Researcher: Which surface of the target, a bacterial carbonic anhydrase, does this minibinder cover?

The target sequence: MANIHLTRTSWNQERPHTLVIACSDGRLQENLDDFLEHGLGITHYDRLYAPGGGGALVSSGVELLRPDQYRRECRFLLAAHGIQDLYLIFHGPAEDGPEEAVCGDYRRKLPRATLAGLRQRQAQDADELKGVDWGTAVRVHTYRCEVTGDDRIQFVEL

The starting binder: GSILLKIFSFFKRKLEKSPKSKTPKGKKVLHKAKRVAEDIDPDNPESRRAMMILISEFIKLLS

Predicted complex (target, then binder):
Amino acid sequence: MANIHLTRTSWNQERPHTLVIACSDGRLQENLDDFLEHGLGITHYDRLYAPGGGGALVSSGVELLRPDQYRRECRFLLAAHGIQDLYLIFHGPAEDGPEEAVCGDYRRKLPRATLAGLRQRQAQDADELKGVDWGTAVRVHTYRCEVTGDDRIQFVEL
Amino acid sequence: GSILLKIFSFFKRKLEKSPKSKTPKGKKVLHKAKRVAEDIDPDNPESRRAMMILISEFIKLLS
């Protein structure tokens, strides 16, 4: 007999008008869902996850071509699904946070940077992405998911 | 230092001085070149690949 799993929730046919681009780091998935639902009231959204989150959309010395591909996918979704709000989520430690929370994508791109340097690069990348012509009238929101020194999670607008 | 880095820097500088630097394509290529230059690691294969790709783009724009 085939194994079938019937979910407890029904299909929601209504198309979301929010797109979330966040880091593939699964350690943050529950915290992201908490932020979206309880912080922003968002429970129904398109998603495009990549290492570095918003950082996947900005060229660097070690990732030149990746941003062109991810921007193309982002623009496709913005147009095809009538997206009105684009959330670009970064992650790492807060100023008092643990080194283990450093985003691996940013560490490999800037292997000698201090924590402050990595955080500054993320802010610069967020500023660049807010200036991109996305081809539609979309509101761009940039946040960093931060692990604090007491292992709590906060989302801070960039 | 690195031969690849010297070639990259040479062509980047040549494009910066060219009227082609002010075209939409030239501006895009030079923005990418700035990002690569900030992060250059000659021992990283991805950084070397990024430089080679951009050198090719510099040459295309200058021809």
């Amino acid at each position: 007999m085939a194994n079938i799993h019937l979910t407890r929730t029904s299909w929601n046919q209504e198309r979301p008008h929010t797109l979330v681009i966040a880091c593939s780091d699964g350690r943050l998935q529950e915290n992201l869902d908490d932020f979206l639902e309880h912080g922003l009231g968002i429970t129904h959204y398109d998603r495009l996850y990549a290492p570095g989150g918003g950082g996947a959309l900005v060229s660097s010395g070690v990732e030149l071509l990746r941003p062109d591909q991810y921007r193309r996918e982002c623009r496709f979704l913005l147009a095809a699904h009538g997206i009105q709000d684009l959330y670009l989520i970064f992650h790492g430690p807060a100023e008092d946070g643990p080194e283990e929370a450093v985003c691996g994508d940013y560490r490999r791109k800037l292997p000698r940077a201090t924590l402050a340097g990595l955080r500054q690069r993320q802010a610069q990348d967020a500023d660049e992405l807010k200036g991109v012509d996305w081809g539609t009238a979309v509101r761009v929101h940039t946040y960093r998911c931060e692990v604090t020194g007491d292992d709590r999670i906060q989302f801070v607008e960039l | 230092g690195s031969i690849l880095l010297k070639i990259f820097s040479f062509f980047k500088r040549k494009l910066e001085k060219s009227p082609k630097s002010k075209t939409p394509k030239g501006k895009k290529v030079l923005h990418k070149a700035k990002r690569v230059a900030e992060d250059i690691d000659p021992d990283n294969p991805e950084s070397r690949r990024a430089m080679m790709i951009l050198i090719s783009e510099f040459i295309k724009l200058l021809s």

Modeller: Its second and third helices lie against a target loop carrying Ser59, Gly61, Val62 and Leu64, bordered by charged target residues including Asp68, Arg121 and Glu128. All structures and binding effects here come from computation, not measurement. Each round replaces binder residues in the reference, the best design so far, and is judged against it.

Researcher: Should serine 47 to tyrosine and alanine 50 to threonine go into affinity maturation? In the third helix, Ser47 grazes target Gly61 and Ala50 rests on target Leu64.

Modeller: Yes; they are predicted to boost binding, and both enter the reference. Tyr47 settles against Gly61, while Thr50 hydrogen-bonds to that glycine's backbone and touches target Val62 and Leu64. Glycine leaves its backbone accessible, which probably suits an aromatic ring and a small hydroxyl-bearing side chain.

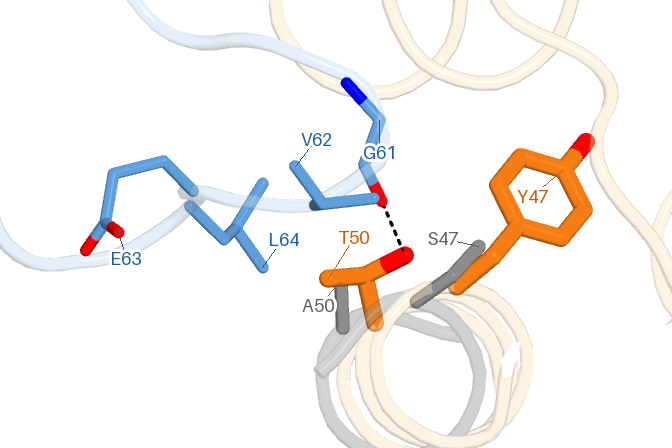
Serine 47 to tyrosine and alanine 50 to threonine, with old side chains gray, new ones orange, and target Gly61, Val62 and Leu64 blue. Throughout, dashed lines are the polar contacts of just the one model drawn; the discussion ignores those that don't recur across predictions.

Researcher: Do asparagine 44 to isoleucine and isoleucine 53 to glutamine hurt binding? Asn44, in a loop, brushes target Val62; Ile53 lies against target Leu64.

Modeller: Yes, predicted binding weakens, so the reference stays. Ile44 reaches target Val62 and Pro111, but Gln53 trades Leu64 for target Leu65, and binder Tyr47 leaves Gly61. Losing hydrophobic cover on Leu64 may outweigh the gains.

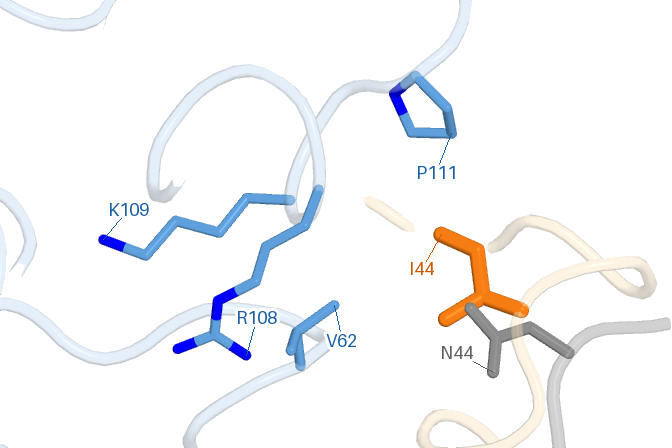
Asparagine 44 to isoleucine, near target Val62 and Pro111.

Researcher: Is there an affinity gain from lysine 12 to leucine, asparagine 44 to tyrosine, tyrosine 47 to lysine and serine 56 to glycine? Tyr47 covers target Gly61, Asn44 skims Val62, and the others lack lasting target contacts.

Modeller: No, predicted affinity falls sharply, with no reliable binding arrangement. Removing the ring from Gly61 or loosening the helix with glycine could contribute.

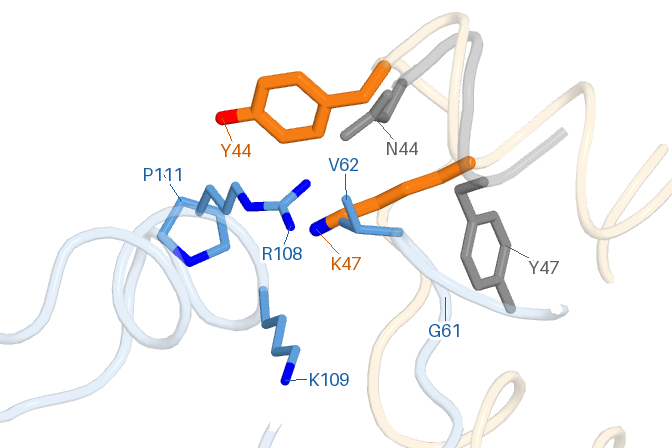
Tyrosine 47 to lysine and asparagine 44 to tyrosine, with target Gly61, Val62 and Pro111.

Researcher: Should lysine 32 to glycine and glutamate 46 to tyrosine go forward? Lys32, in the second helix, touches target Leu64 and forms a salt bridge with Asp68; Glu46 touches target Val62 and pairs with Arg108.

Modeller: No; they are predicted to undermine binding badly, leaving the binder's placement uncertain. Both remove charges that complemented the target, a plausible cause.

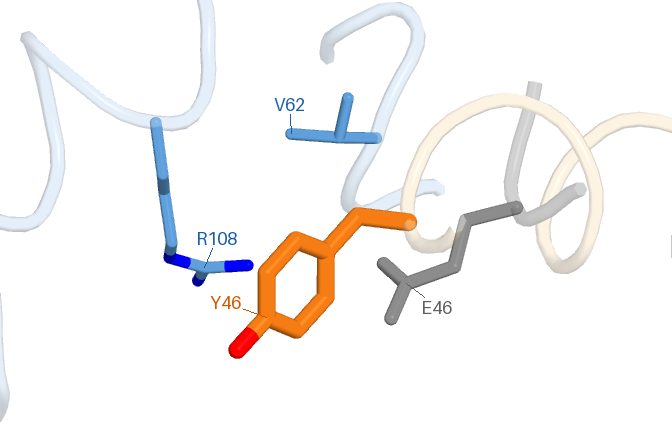
Glutamate 46 to tyrosine, with target Val62 and Arg108.

Researcher: Do leucine 54 to isoleucine, glutamate 57 to phenylalanine and phenylalanine 58 to methionine hurt? Of these third-helix residues, only Leu54 steadily contacts the target, at Leu64.

Modeller: No, they help in the prediction and join the reference. Ile54 stays on Leu64, Phe57 reaches target Leu65, and Met58 remains off the interface. Extending the hydrophobic patch is the likely benefit, though no replacement is isolated.

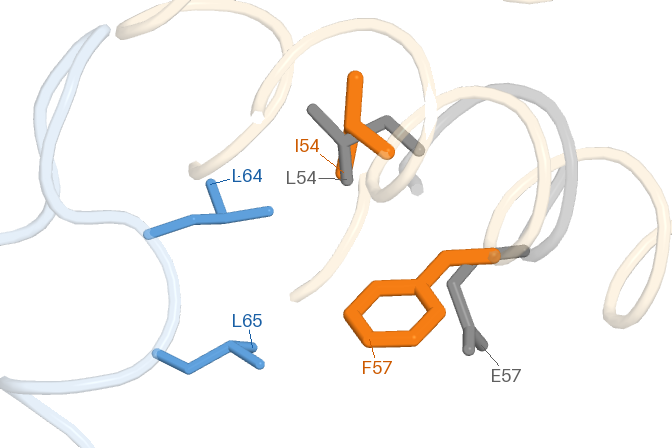
Leucine 54 to isoleucine and glutamate 57 to phenylalanine, beside target Leu64 and Leu65.

Researcher: Are glutamate 38 to glutamine and methionine 52 to arginine gain-of-affinity replacements? Neither old residue consistently touches the target.

Modeller: Yes, computed affinity improves, and both are kept. Gln38 only grazes target Arg121 and Gln124, and Arg52 finds no partner, so the contacts hardly explain it.

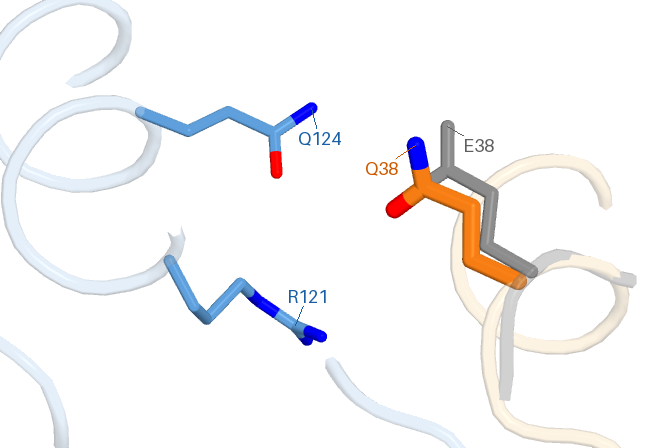
Glutamate 38 to glutamine, near target Arg121 and Gln124.

Researcher: Should lysine 32 to isoleucine, tyrosine 47 to leucine, arginine 49 to glutamate and phenylalanine 57 to histidine be adopted? Lys32 now bonds with target Ser59, Asp68 and the Leu64 backbone. Tyr47 covers Gly61, Phe57 covers Leu65, and Arg49 has no steady partner.

Modeller: No; modelled binding is far weaker, and no dependable complex emerges. Isoleucine cannot supply lysine's polar bonds, one of several possible causes.

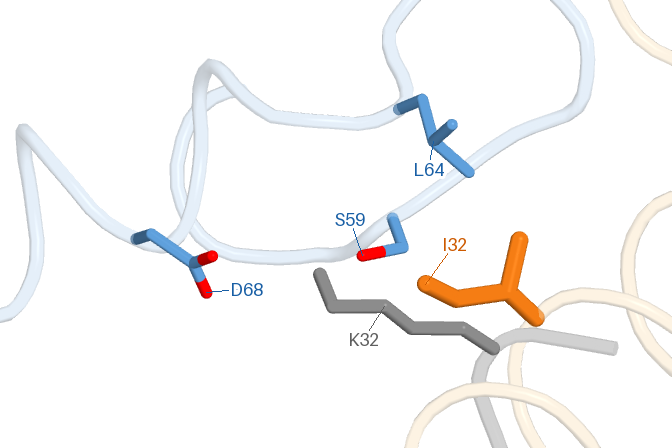
Lysine 32 to isoleucine, with target Ser59, Leu64 and Asp68.

Researcher: Does asparagine 44 to isoleucine hurt alongside serine 56 to glycine? Asn44 brushes target Val62, while Ser56 is off the interface.

Modeller: Yes, it hurts predicted binding. Ile44 meets target Pro111 and Gly56 makes no target contact. Glycine may destabilize the third helix, a cost contacts would not reveal.

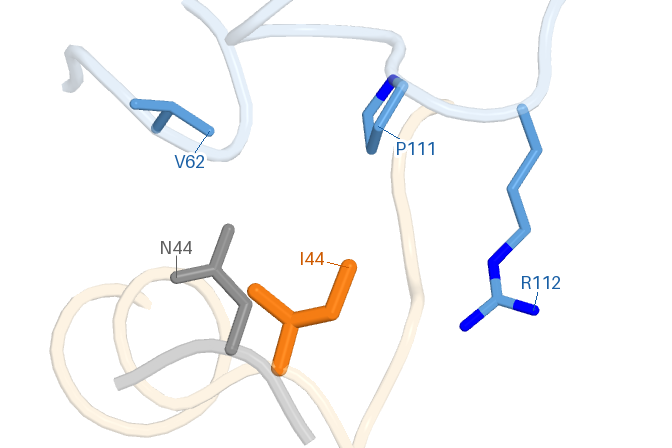
Asparagine 44 to isoleucine, near target Val62, Pro111 and Arg112.

Researcher: Do aspartate 39 to phenylalanine, aspartate 41 to leucine and isoleucine 54 to leucine raise affinity? Asp39 bonds to target Arg121 and the Gly61 backbone, Asp41 pairs with target Arg112, and Ile54 lightly touches Leu64.

Modeller: No, they greatly reduce predicted affinity. Phe39 shifts to target Leu110 and Ala113, Leu41 meets Pro111, and Leu54 rests on Leu64. Greasy contacts apparently cannot replace salt bridges to these arginines.

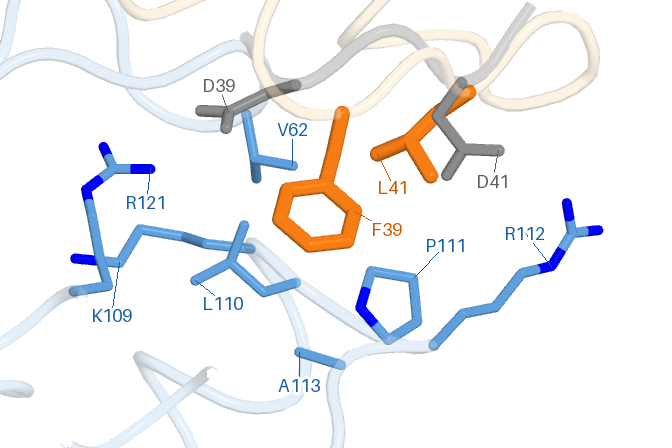
Aspartate 39 to phenylalanine and aspartate 41 to leucine, near target Leu110, Pro111, Arg112 and Arg121.

Researcher: Should histidine 31 to leucine and isoleucine 54 to valine go forward? His31 leans on and hydrogen-bonds to target Glu128; Ile54 skims target Leu64.

Modeller: No; binding is expected to suffer greatly. Val54 contacts Leu64, but Leu31 scarcely reaches Glu128. Leucine offers the carboxylate no hydrogen bond, which may explain the loss.

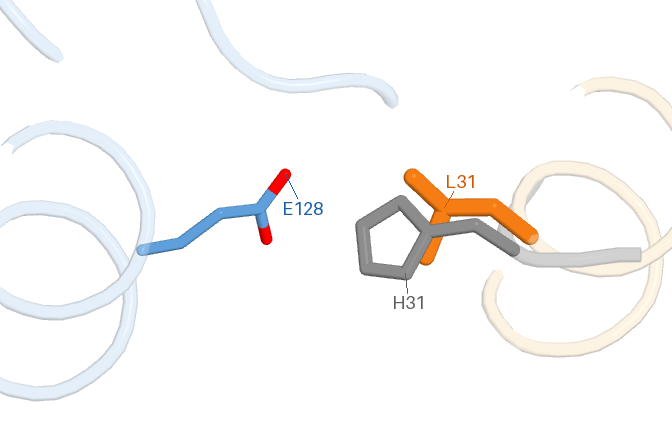
Histidine 31 to leucine, beside target Glu128.

Researcher: Do tyrosine 47 to histidine, isoleucine 54 to arginine and phenylalanine 57 to tyrosine hurt? The old residues meet target Gly61, Leu64 and Leu65, respectively.

Modeller: Yes, severely in the prediction, which yields no trustworthy placement. Added charge and polarity probably suit the target's leucine patch poorly.

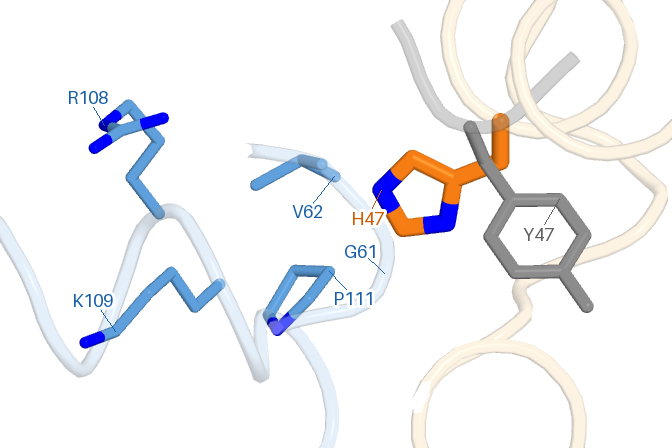
Tyrosine 47 to histidine, with target Gly61, Val62 and Lys109.

Researcher: Is affinity gained with lysine 28 to arginine, histidine 31 to asparagine and glutamine 38 to leucine? Lys28 pairs with target Asp68, His31 bonds to Glu128, and Gln38 grazes Arg121 and Gln124.

Modeller: No, computed affinity drops. Arg28 and Leu38 hold no target contact, and Asn31 just brushes Glu128. Reach and geometry seem to matter beyond charge or polarity.

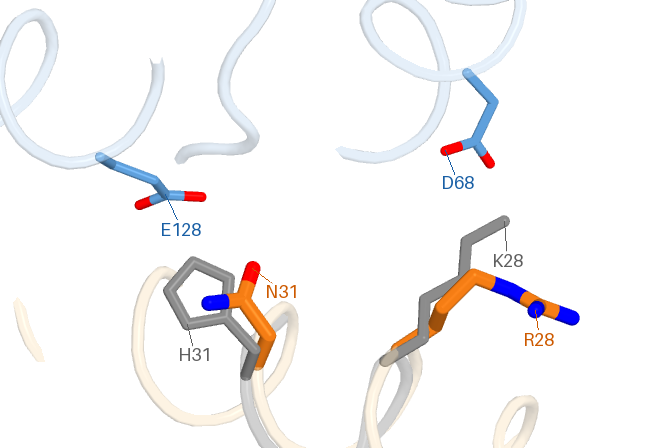
Histidine 31 to asparagine and lysine 28 to arginine, with target Asp68 and Glu128.

Researcher: Should serine 21 to alanine, arginine 35 to asparagine, isoleucine 40 to tyrosine and asparagine 44 to isoleucine be adopted? Arg35 contacts target Ser59 and Gln124 and bridges Asp125 and Glu128, but sits near positive Arg121. In the binder's loops, Ser21 is away from the interface, Ile40 grazes target Arg112, and Asn44 grazes Val62.

Modeller: Yes; predicted binding strengthens, making this the reference. Asn35 hydrogen-bonds to Glu128 and the Ser59 backbone, and Ile44 lies against Pro111 and Arg112; Ala21 and Tyr40 lack steady partners. Binder Gln38 now bonds to target Gln124, and binder Tyr47 to the target's Lys109 backbone. Less charge repulsion and a closer fit may share the credit.

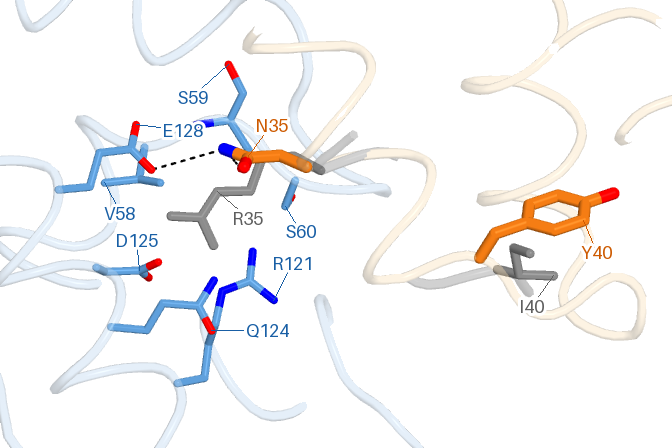
Arginine 35 to asparagine and isoleucine 40 to tyrosine, with target Ser59, Arg121 and Glu128.

Researcher: Do isoleucine 7 to threonine, asparagine 35 to arginine and tyrosine 47 to phenylalanine hurt? Ile7 is outside the interface; Asn35 and Tyr47 make the bonds just described.

Modeller: Yes, modelled binding declines. Thr7 stays clear of the target. Arg35 pairs with target Glu128 but again approaches Arg121, while Phe47 keeps its packing without the Lys109 bond. Either the repulsion or the missing hydroxyl could matter.

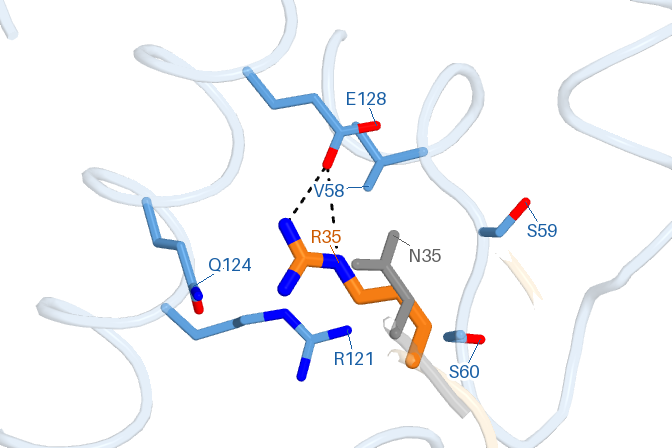
Asparagine 35 to arginine, near target Ser59, Arg121 and Glu128.

Researcher: Are lysine 28 to tyrosine, lysine 32 to tryptophan and isoleucine 53 to tryptophan gain-of-affinity replacements? Both lysines pair with target Asp68, Lys32 also holds Ser59 and Leu64, and Ile53 touches Leu64.

Modeller: No, predicted affinity plunges. Tyr28 rests on Asp68, Trp32 contacts Leu64 and Leu65, and Trp53 hardly reaches Leu64. The salt bridges vanish and binder Phe57 loses Leu65, suggesting that bulk is a poor substitute for charge here.

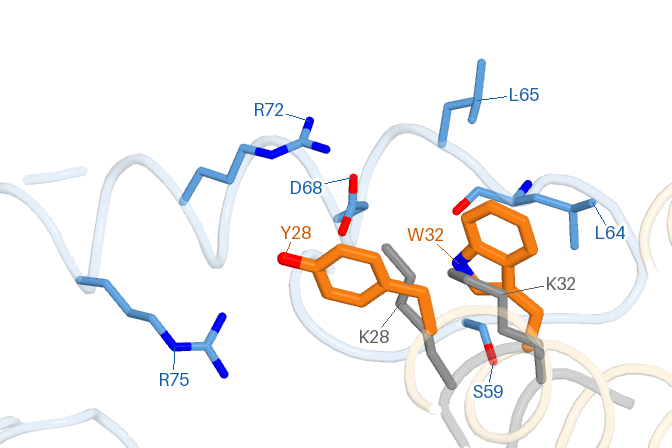
Lysine 32 to tryptophan and lysine 28 to tyrosine, near target Leu64, Leu65 and Asp68.

Researcher: Should lysine 28 to glutamate, histidine 31 to arginine and tyrosine 47 to phenylalanine go forward? The old residues bond to target Asp68, Glu128 and the Lys109 backbone, respectively.

Modeller: No; they are predicted to undermine binding heavily. Glu28 faces the like charge of Asp68, and Arg31 and Phe47 pack without hydrogen bonds. Repulsion probably compounds those losses.

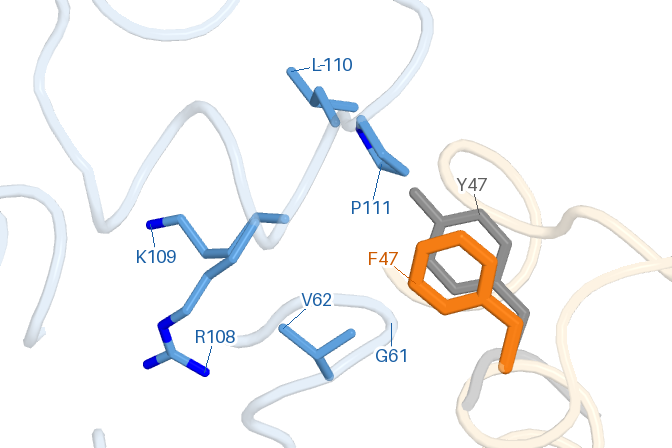
Tyrosine 47 to phenylalanine, near target Gly61, Val62, Lys109 and Pro111.

Researcher: Do lysine 28 to glutamine, histidine 31 to tyrosine and threonine 50 to isoleucine hurt? Their current partners include target Asp68, Glu128 and the Gly61 backbone, respectively.

Modeller: Yes, computed binding is much weaker. Gln28 hydrogen-bonds to Asp68, and Tyr31 to target Ser59 and Glu128, but binder Lys32 and Asn35 lose bonds there. Ile50 packs without bonding to Gly61. The new contacts seem to displace a better network.

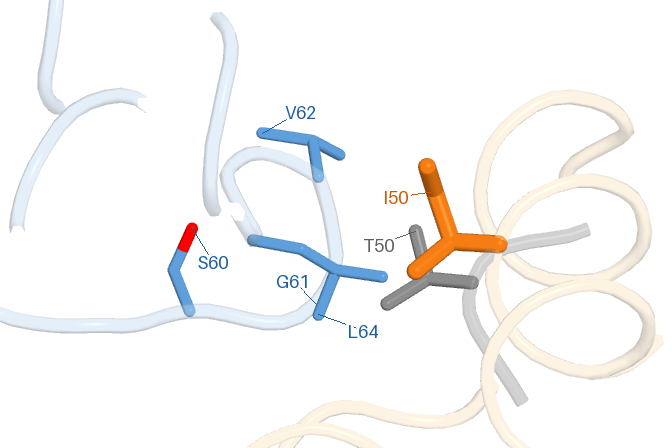
Threonine 50 to isoleucine, beside target Gly61, Val62 and Leu64.

Researcher: Is affinity gained with asparagine 35 to threonine, glutamine 38 to tyrosine and threonine 50 to aspartate? Asn35 bonds to target Ser59 and Glu128, Gln38 to Gln124, and Thr50 to Gly61.

Modeller: No, predicted affinity falls steeply. Thr35 touches target Ser59 and Ser60, Tyr38 skims Gln124, and Asp50 meets Gly61 and Leu64. None keeps its predecessor's hydrogen bonding, and burying aspartate's charge may add a penalty.

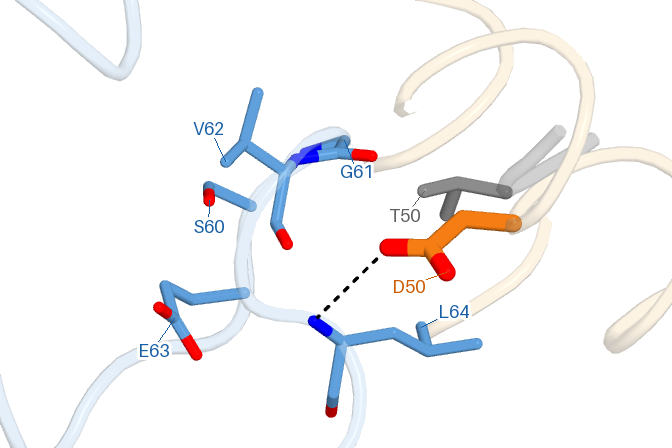
Threonine 50 to aspartate, beside target Gly61, Glu63 and Leu64.

Researcher: Which design comes out best overall?

Modeller: The one combining rounds one, five, six and thirteen, predicted to bind far better than the start: GSILLKIFSFFKRKLEKSPKAKTPKGKKVLHKAKNVAQDYDPDIPEYRRTMRIIISFMIKLLS

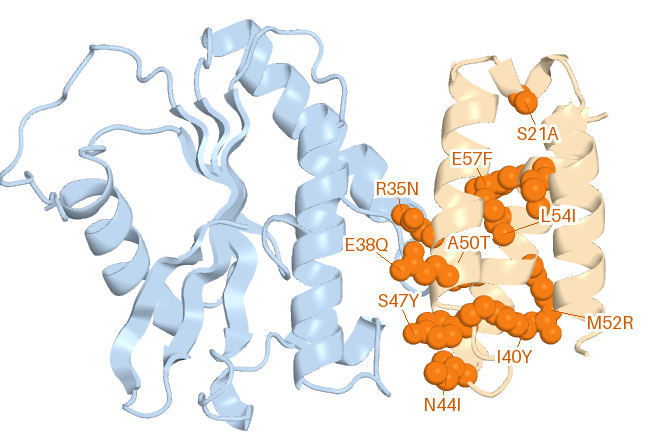
The final complex, with the target pale blue, the binder pale orange, and side chains that differ from the start as orange spheres.

Researcher: What does this target want from a binder?

Modeller: Replacements came in groups, so individual roles are inferred. The predictions favor matched charges: binder lysines 28 and 32 at target Asp68, and binder aspartates 39 and 41 at target Arg121 and Arg112. They favor well-placed hydrogen-bond donors: binder His31 and Asn35 for target Glu128, and binder Asn35, Thr50 and Tyr47 for the target backbone at Ser59, Gly61 and Lys109. Target Leu64 and Leu65 are best covered by hydrophobic side chains, here binder Ile53, Ile54 and Phe57.

They disfavor like charges near target Asp68 or Arg121, polar groups over the leucine patch, glycine within the binder's helices, and trading salt bridges or hydrogen bonds for bulk.